# Designing a minibinder for the trigger factor PPIase domain

The target is the FKBP-type PPIase domain of trigger factor from Mycoplasmoides gallisepticum.

Target sequence: GDIAFLDFSGEIDNKAFEGGKAKNYELEIGSNSFIPGFEDQMVGMKVGEKRDLNLTFPKDYHEKTYAGKPVLFKVKLNSIKEVQLP

Starting binder, the first reference: SENEEFAMFFFNVQYNNFRNAMREKDFDEAESIAKLVKRYADLGGLTDELIKLAQKLKTADDKERRRLAREVLRAIRRIKREYLKRLRKQQ

Predicted starting complex, target first:
């Protein structure tokens, strides 16, 4: 699928989530390489748009303070590269 | 599983962040990323070696830095594979 380039930062209880921040991250749409629900909530985003995504940590996450907690991802869509195949 | 998907997300993000840190020549950030990987997925010697490689970036010349960057990226991928194996065994 297409490649989205995005900035994002994740927060739990209004605090930055360690390891959940990136600049100009290259995400292949449909790749299953991202946290569940993240791509679904990006549907309809325009280039330049900022959107808050509301997700939840896995309940069996090894870090107890995060397990099952809501996480807020603040996302900015920087660009989309259409993959030109046949 | 949700844990496997989150682990894939985590490692893919750190891989990307390391590449960006190297592009921007932010070697303190590169080391911080390696330390974060160890805190998340402590695999003993494998993750210790990652830290060691990342620390060498601060004093390496450009040629050595290119070699070290490749080694760090390979190490992150190996740590990802080993960590995912352990998660699958817990299921």
């Amino acid at each position: 699928g297409d490649i989205a380039f995005l900035d994002f930062s994740g927060e739990i209880d209004n605090k930055a989530f360690e390891g959940g921040k990136a600049k100009n991250y290259e995400l292949e749409i449909g790749s299953n390489s991202f946290i569940p629900g993240f791509e679904d909530q990006m549907v309809g985003m325009k280039v330049g748009e900022k959107r808050d995504l509301n997700l939840t940590f896995p309940k069996d996450y090894h870090e107890k303070t995060y397990a099952g907690k809501p996480v807020l991802f603040k996302v900015k869509l920087n660009s989309i590269k259409e993959v030109q195949l046949p | 599983s949700e844990n496997e998907e989150f682990a894939m997300f985590f490692f893919n993000v750190q891989y990307n962040n390391f590449r960006n840190a190297m592009r921007e020549k932010d070697f303190d950030e590169a080391e911080s990323i390696a330390k974060l990987v160890k805190r998340y997925a402590d695999l003993g010697g494998l993750t210790d070696e990652l830290i060691k490689l990342a620390q060498k970036l601060k004093t390496a010349d450009d040629k050595e830095r290119r070699r070290l960057a490749r080694e760090v990226l390979r190490a992150i991928r190996r740590i990802k594979r080993e960590y995912l194996k352990r998660l699958r065994k817990q299921q």

All structures and outcomes here come from computed predictions, not laboratory measurements.

## N17Y, L36R and Y40N

What happens when the binder takes N17Y in helix 1, with L36R and Y40N in helix 2? The modelled interface deteriorates sharply. In the reference, N17 hydrogen-bonds to the backbone of target K21, L36 rests against target E18, and Y40 meets target Y61 and H62. The variant cannot be placed reliably on the target, so its contacts offer no explanation.

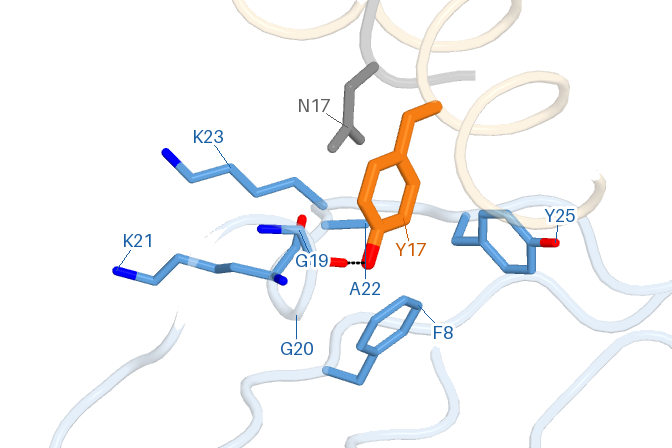
N17Y, with the old side chain gray, the new one orange, and target residues including K21 and A22 blue. In every panel, a dashed line is a polar contact in that particular model; some don't hold up in repeat predictions, and the text doesn't count them.

## F6W

How does a larger ring, F6W, fare in helix 1? The modelled interface improves, and this variant becomes the reference. Tryptophan keeps the contacts with target I35, F57 and P58 and, in this model, trades target Y61 for V71 and F73. Its broader surface probably fills this hydrophobic patch more fully.

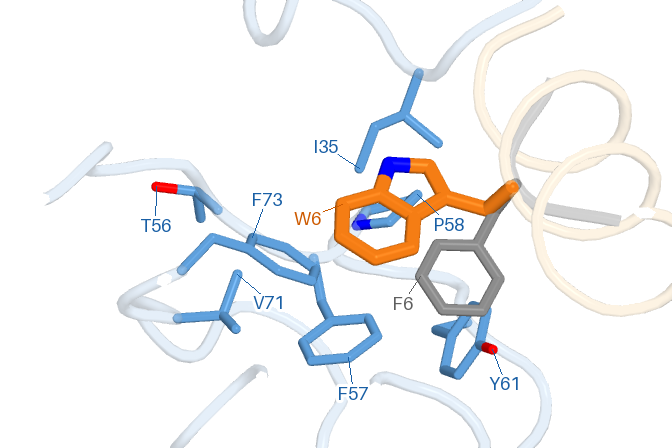
F6W among target I35, F57, P58, Y61, V71 and F73.

## F9H, N20P and L36A

What follows from combining F9H and N20P in helix 1 with L36A in helix 2? The modelled interface deteriorates greatly. The more polar H9 loses target F73, and P20 loses the hydrogen bond to the backbone of target K23, while A36 still meets target E18. Proline may also distort the helix, but the changes cannot be judged separately.

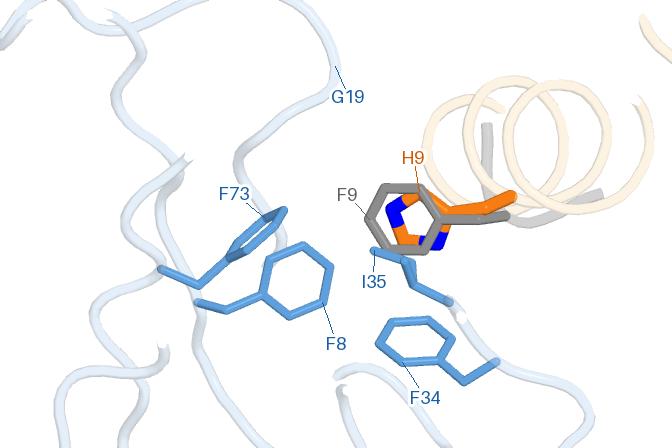
F9H beside target F8, F34, I35 and F73.

## N3L

Does N3L, near the start of helix 1, make a difference? The modelled interface stays about the same, so the change is not kept. Leucine gives up a hydrogen bond to target D60 and lies against target P58, D60 and Y61, while binder W6 loses target V71 and F73. Gains and losses may cancel.

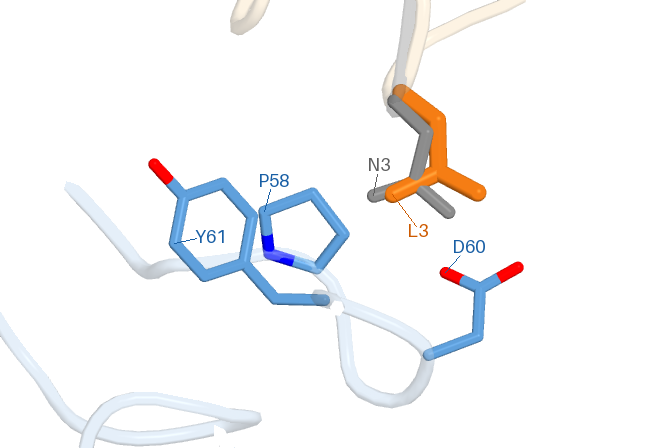
N3L beside target P58, D60 and Y61.

## N16H

What about N16H, farther along helix 1? It improves the modelled interface and is carried forward. Histidine retains the contact with target Y25 and adds a hydrogen bond to the backbone of target K23. Either that bond or the fit of a flat ring beside tyrosine could account for the gain.

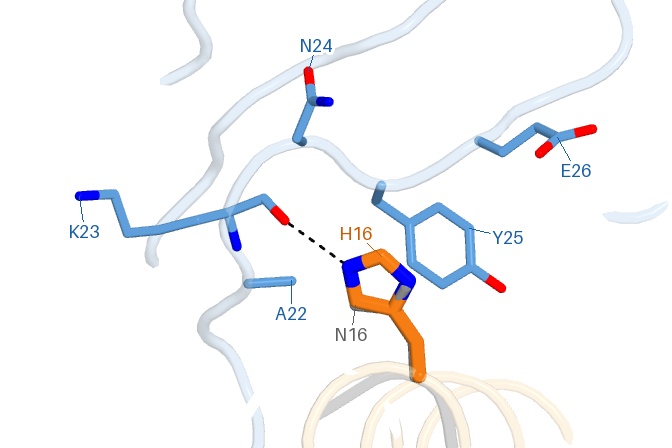
N16H near target K23, N24 and Y25.

## N12D

Does adding a negative charge to helix 1 through N12D matter? The modelled interface is essentially unchanged, and N12 stays. Both side chains only graze target Y25, which suggests that the charge has little to act on.

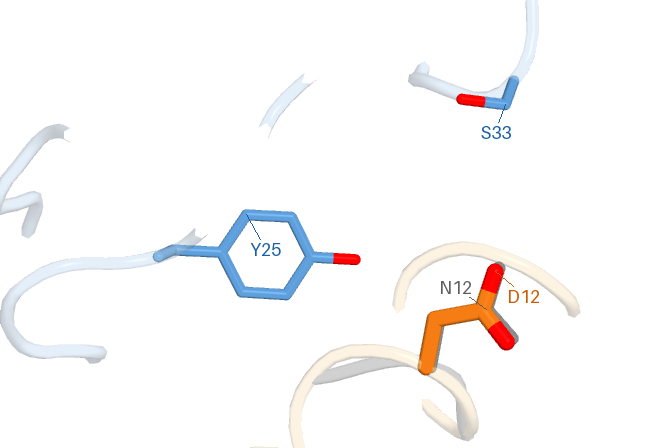
N12D with target Y25 and S33.

## R39Y

How does the design respond to R39Y in helix 2? The modelled interface holds level, and the reference keeps R39. Arginine forms a salt bridge with target E18, whereas tyrosine finds no lasting partner. The bridge seems to contribute little, perhaps because water competes for both charges.

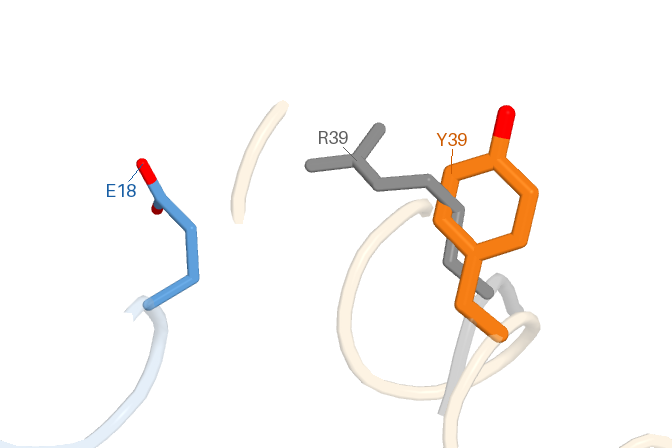
R39Y with target E18.

## W6F, V13T and E71R

What if W6F and V13T in helix 1 accompany E71R in helix 4? The modelled interface deteriorates, and the variant is dropped. Binder F6 picks up target F17 but loses V71 and F73. T13 still meets target F8, and binder position 71 has no stable contact in either form. The smaller ring is a plausible cause, since it reverses an earlier gain, though it is not isolated here.

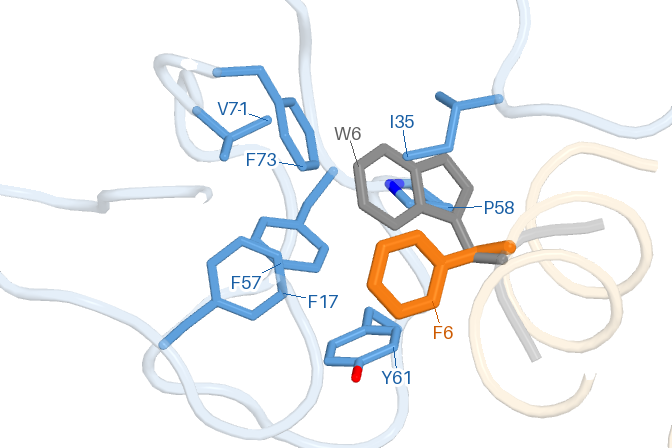
W6F among target F17, I35, F57, V71 and F73.

## L36F

What does an aromatic side chain, L36F, do in helix 2? It leaves the modelled interface about level, and L36 remains. Phenylalanine touches target G19 as well as E18, and binder F10 gains target F17 and F57, but binder N3 loses its bond to the backbone of target D60. Added contact does not guarantee an improvement.

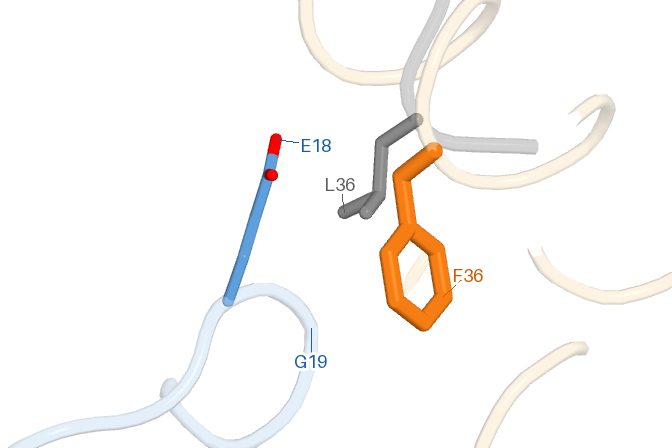
L36F beside target E18 and G19.

## H16F

How does exchanging one ring for another, H16F, turn out? The modelled interface fares much the same, so H16 is retained. Phenylalanine lies against target A22, N24 and Y25, while the bonds from binder positions 16 and 20 to the backbone of target K23 disappear. Ring packing may therefore matter here as much as hydrogen bonding.

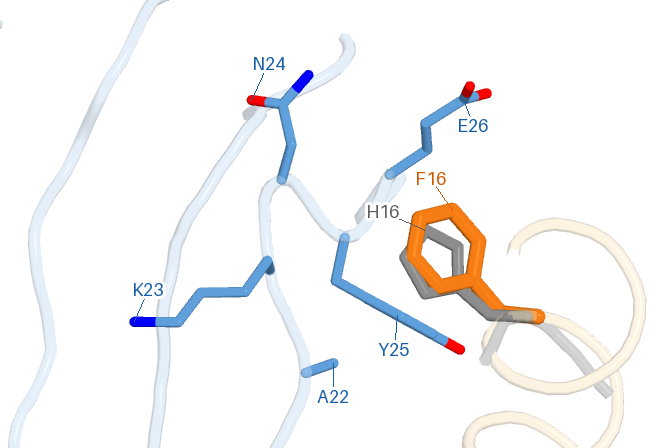
H16F near target A22, K23, N24 and Y25.

## N3L, E5A and S32A

What comes of N3L and E5A in helix 1 together with S32A in helix 2? The modelled interface improves, and all three enter the reference. L3 keeps the packing against target P58, D60 and Y61 without asparagine's hydrogen bonds. A5 only brushes target P36, where glutamate rested, and binder position 32 has no stable contact before or after.

These contacts do not explain the gain. Leucine and alanine favor helices, which may help, but N3L alone was neutral on an earlier reference and no single change can be credited.

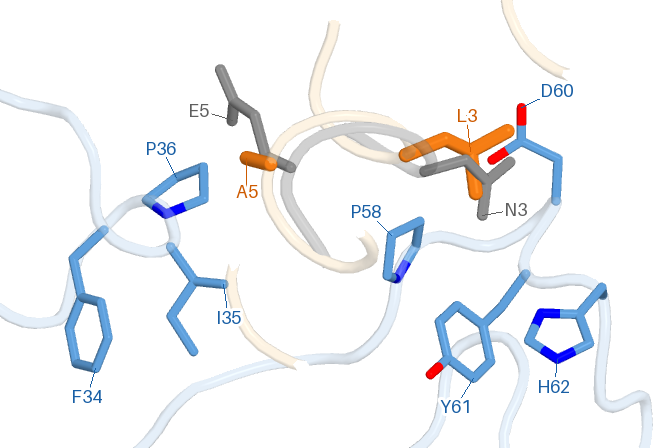
N3L and E5A with target P36, P58, D60 and Y61.

## Y40F

Does removing a hydroxyl from helix 2, through Y40F, have an effect? There is no appreciable gain or loss for the modelled interface, and Y40 stays. Tyrosine leans on target H62, whereas phenylalanine merely skims target Y61, so the histidine contact appears dispensable.

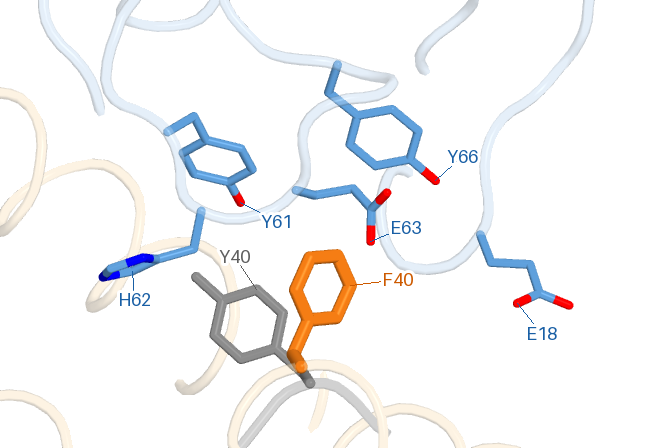
Y40F near target Y61 and H62.

## E2Q, F9W and H16M

How do E2Q, F9W and H16M, all in helix 1, work together? The modelled interface deteriorates, and none is kept. Q2 loses target P36, and M16 keeps target Y25 but not the bond to target K23. W9 adds target G20, while binder W6 loses target V71 and F73. Crowding between the tryptophans or losing the ring at position 16 could each contribute.

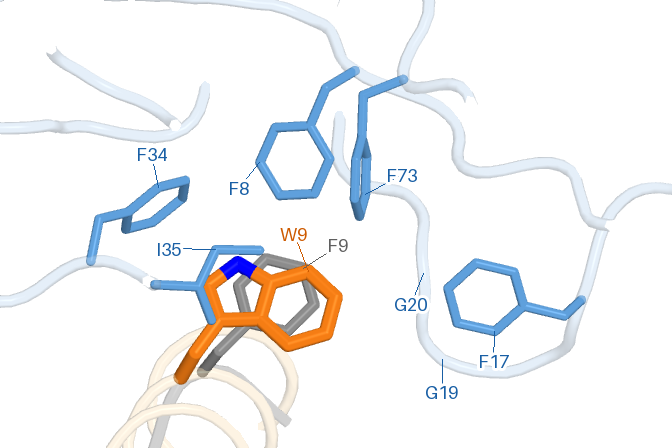
F9W among target F8, G20, F34, I35 and F73.

## V13T

What does V13T do by itself? The modelled interface holds steady, and V13 remains. Threonine, similar in shape but more polar, keeps target F8 and loses target Y25. This tolerance strengthens the suspicion that W6F caused the setback when the two came with E71R.

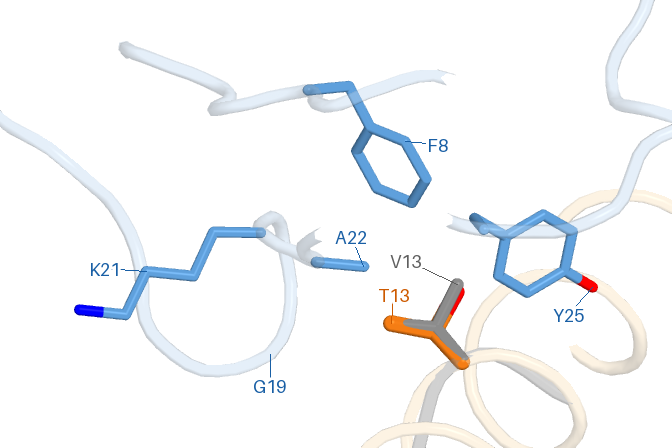
V13T with target F8 and Y25.

## K89A

Does K89A, near the end of helix 4, alter the result? The modelled interface is effectively the same, and the change is set aside. Neither lysine nor alanine makes a persistent contact with the target, which probably explains why.

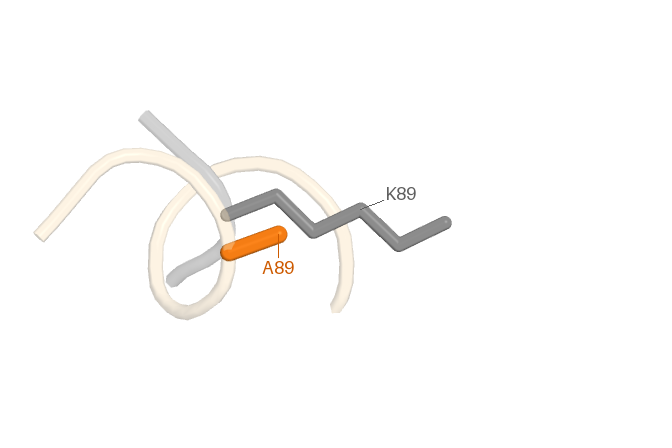
K89A, with no target residue close enough to draw.

## E2R, F9W and Q14R

What if F9W comes with E2R and Q14R in helix 1? The modelled interface comes out about even, so the reference stands. R2 has only glancing contact with target P36 and P58, while R14 preserves the bond to the backbone of target G19 and also rests against it. W9 gains target F17 as binder W6 loses target F73. Tryptophan at position 9 thus seems tolerable in some combinations.

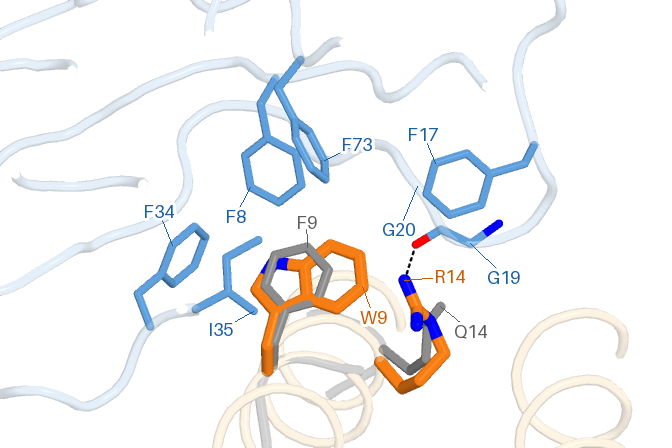
F9W and Q14R with target F8, F17, G19, F34 and F73.

## N12D on the current reference

Does N12D behave differently now that L3, A5 and A32 are present? Again the modelled interface neither improves nor deteriorates, and N12 is retained. Either residue just brushes target Y25, and a new contact between binder F10 and target G19 brings no evident benefit.

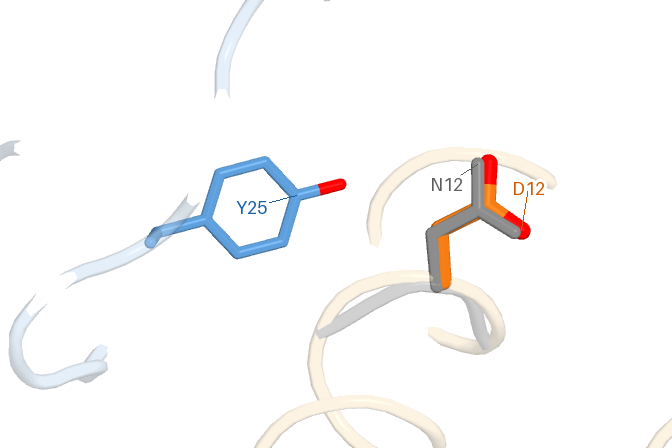
N12D with target Y25.

## Y83F

What is the effect of Y83F in helix 4? The modelled interface remains comparable, and the change is not adopted. Phenylalanine settles against target H62, which tyrosine hardly reaches, and binder Y40 gains hydrogen bonds to target Y61 and H62. The contacts do not reveal why this yields no advantage.

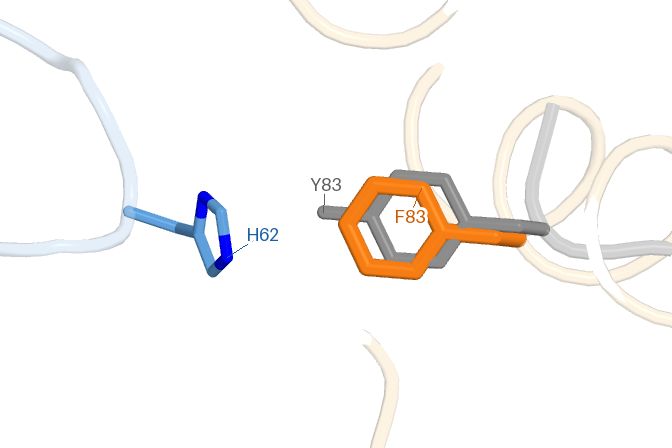
Y83F beside target H62.

## What this target wants from a binder

The best design overall carries N3L, E5A, F6W, N16H and S32A. Its modelled interface is confidently predicted and greatly improved over the start.

Final sequence: SELEAWAMFFFNVQYHNFRNAMREKDFDEAEAIAKLVKRYADLGGLTDELIKLAQKLKTADDKERRRLAREVLRAIRRIKREYLKRLRKQQ

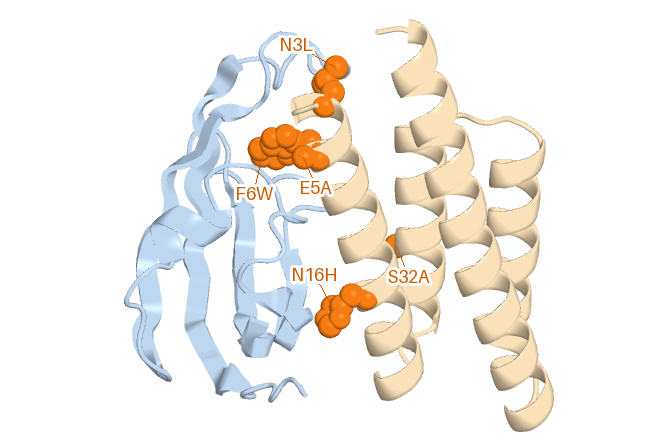
The final complex, with the target pale blue, the binder pale orange and side chains that differ from the start as orange spheres.

The predictions favor an interface carried by binder helix 1, with aromatic side chains at its center. Tryptophan suits position 6, reaching target I35, F57, P58, V71 and F73. Phenylalanine suits position 9, against target F8, F34, I35 and F73. Position 16 appears to prefer a ring, histidine or phenylalanine, beside target Y25, and position 13 accepts valine or threonine. Alongside these, the amides of binder Q14, N17 and N20 hydrogen-bond to the target backbone at G19, K21 and K23.

Binder L3, A5 and A32 are favored as a group, while single changes at positions 12, 36, 39, 40, 83 and 89 make little difference. The predictions argue against shrinking W6. They also suggest avoiding a polar residue at position 9, a bulky one at 17 and proline at 20, although those warnings come only from variants with several changes.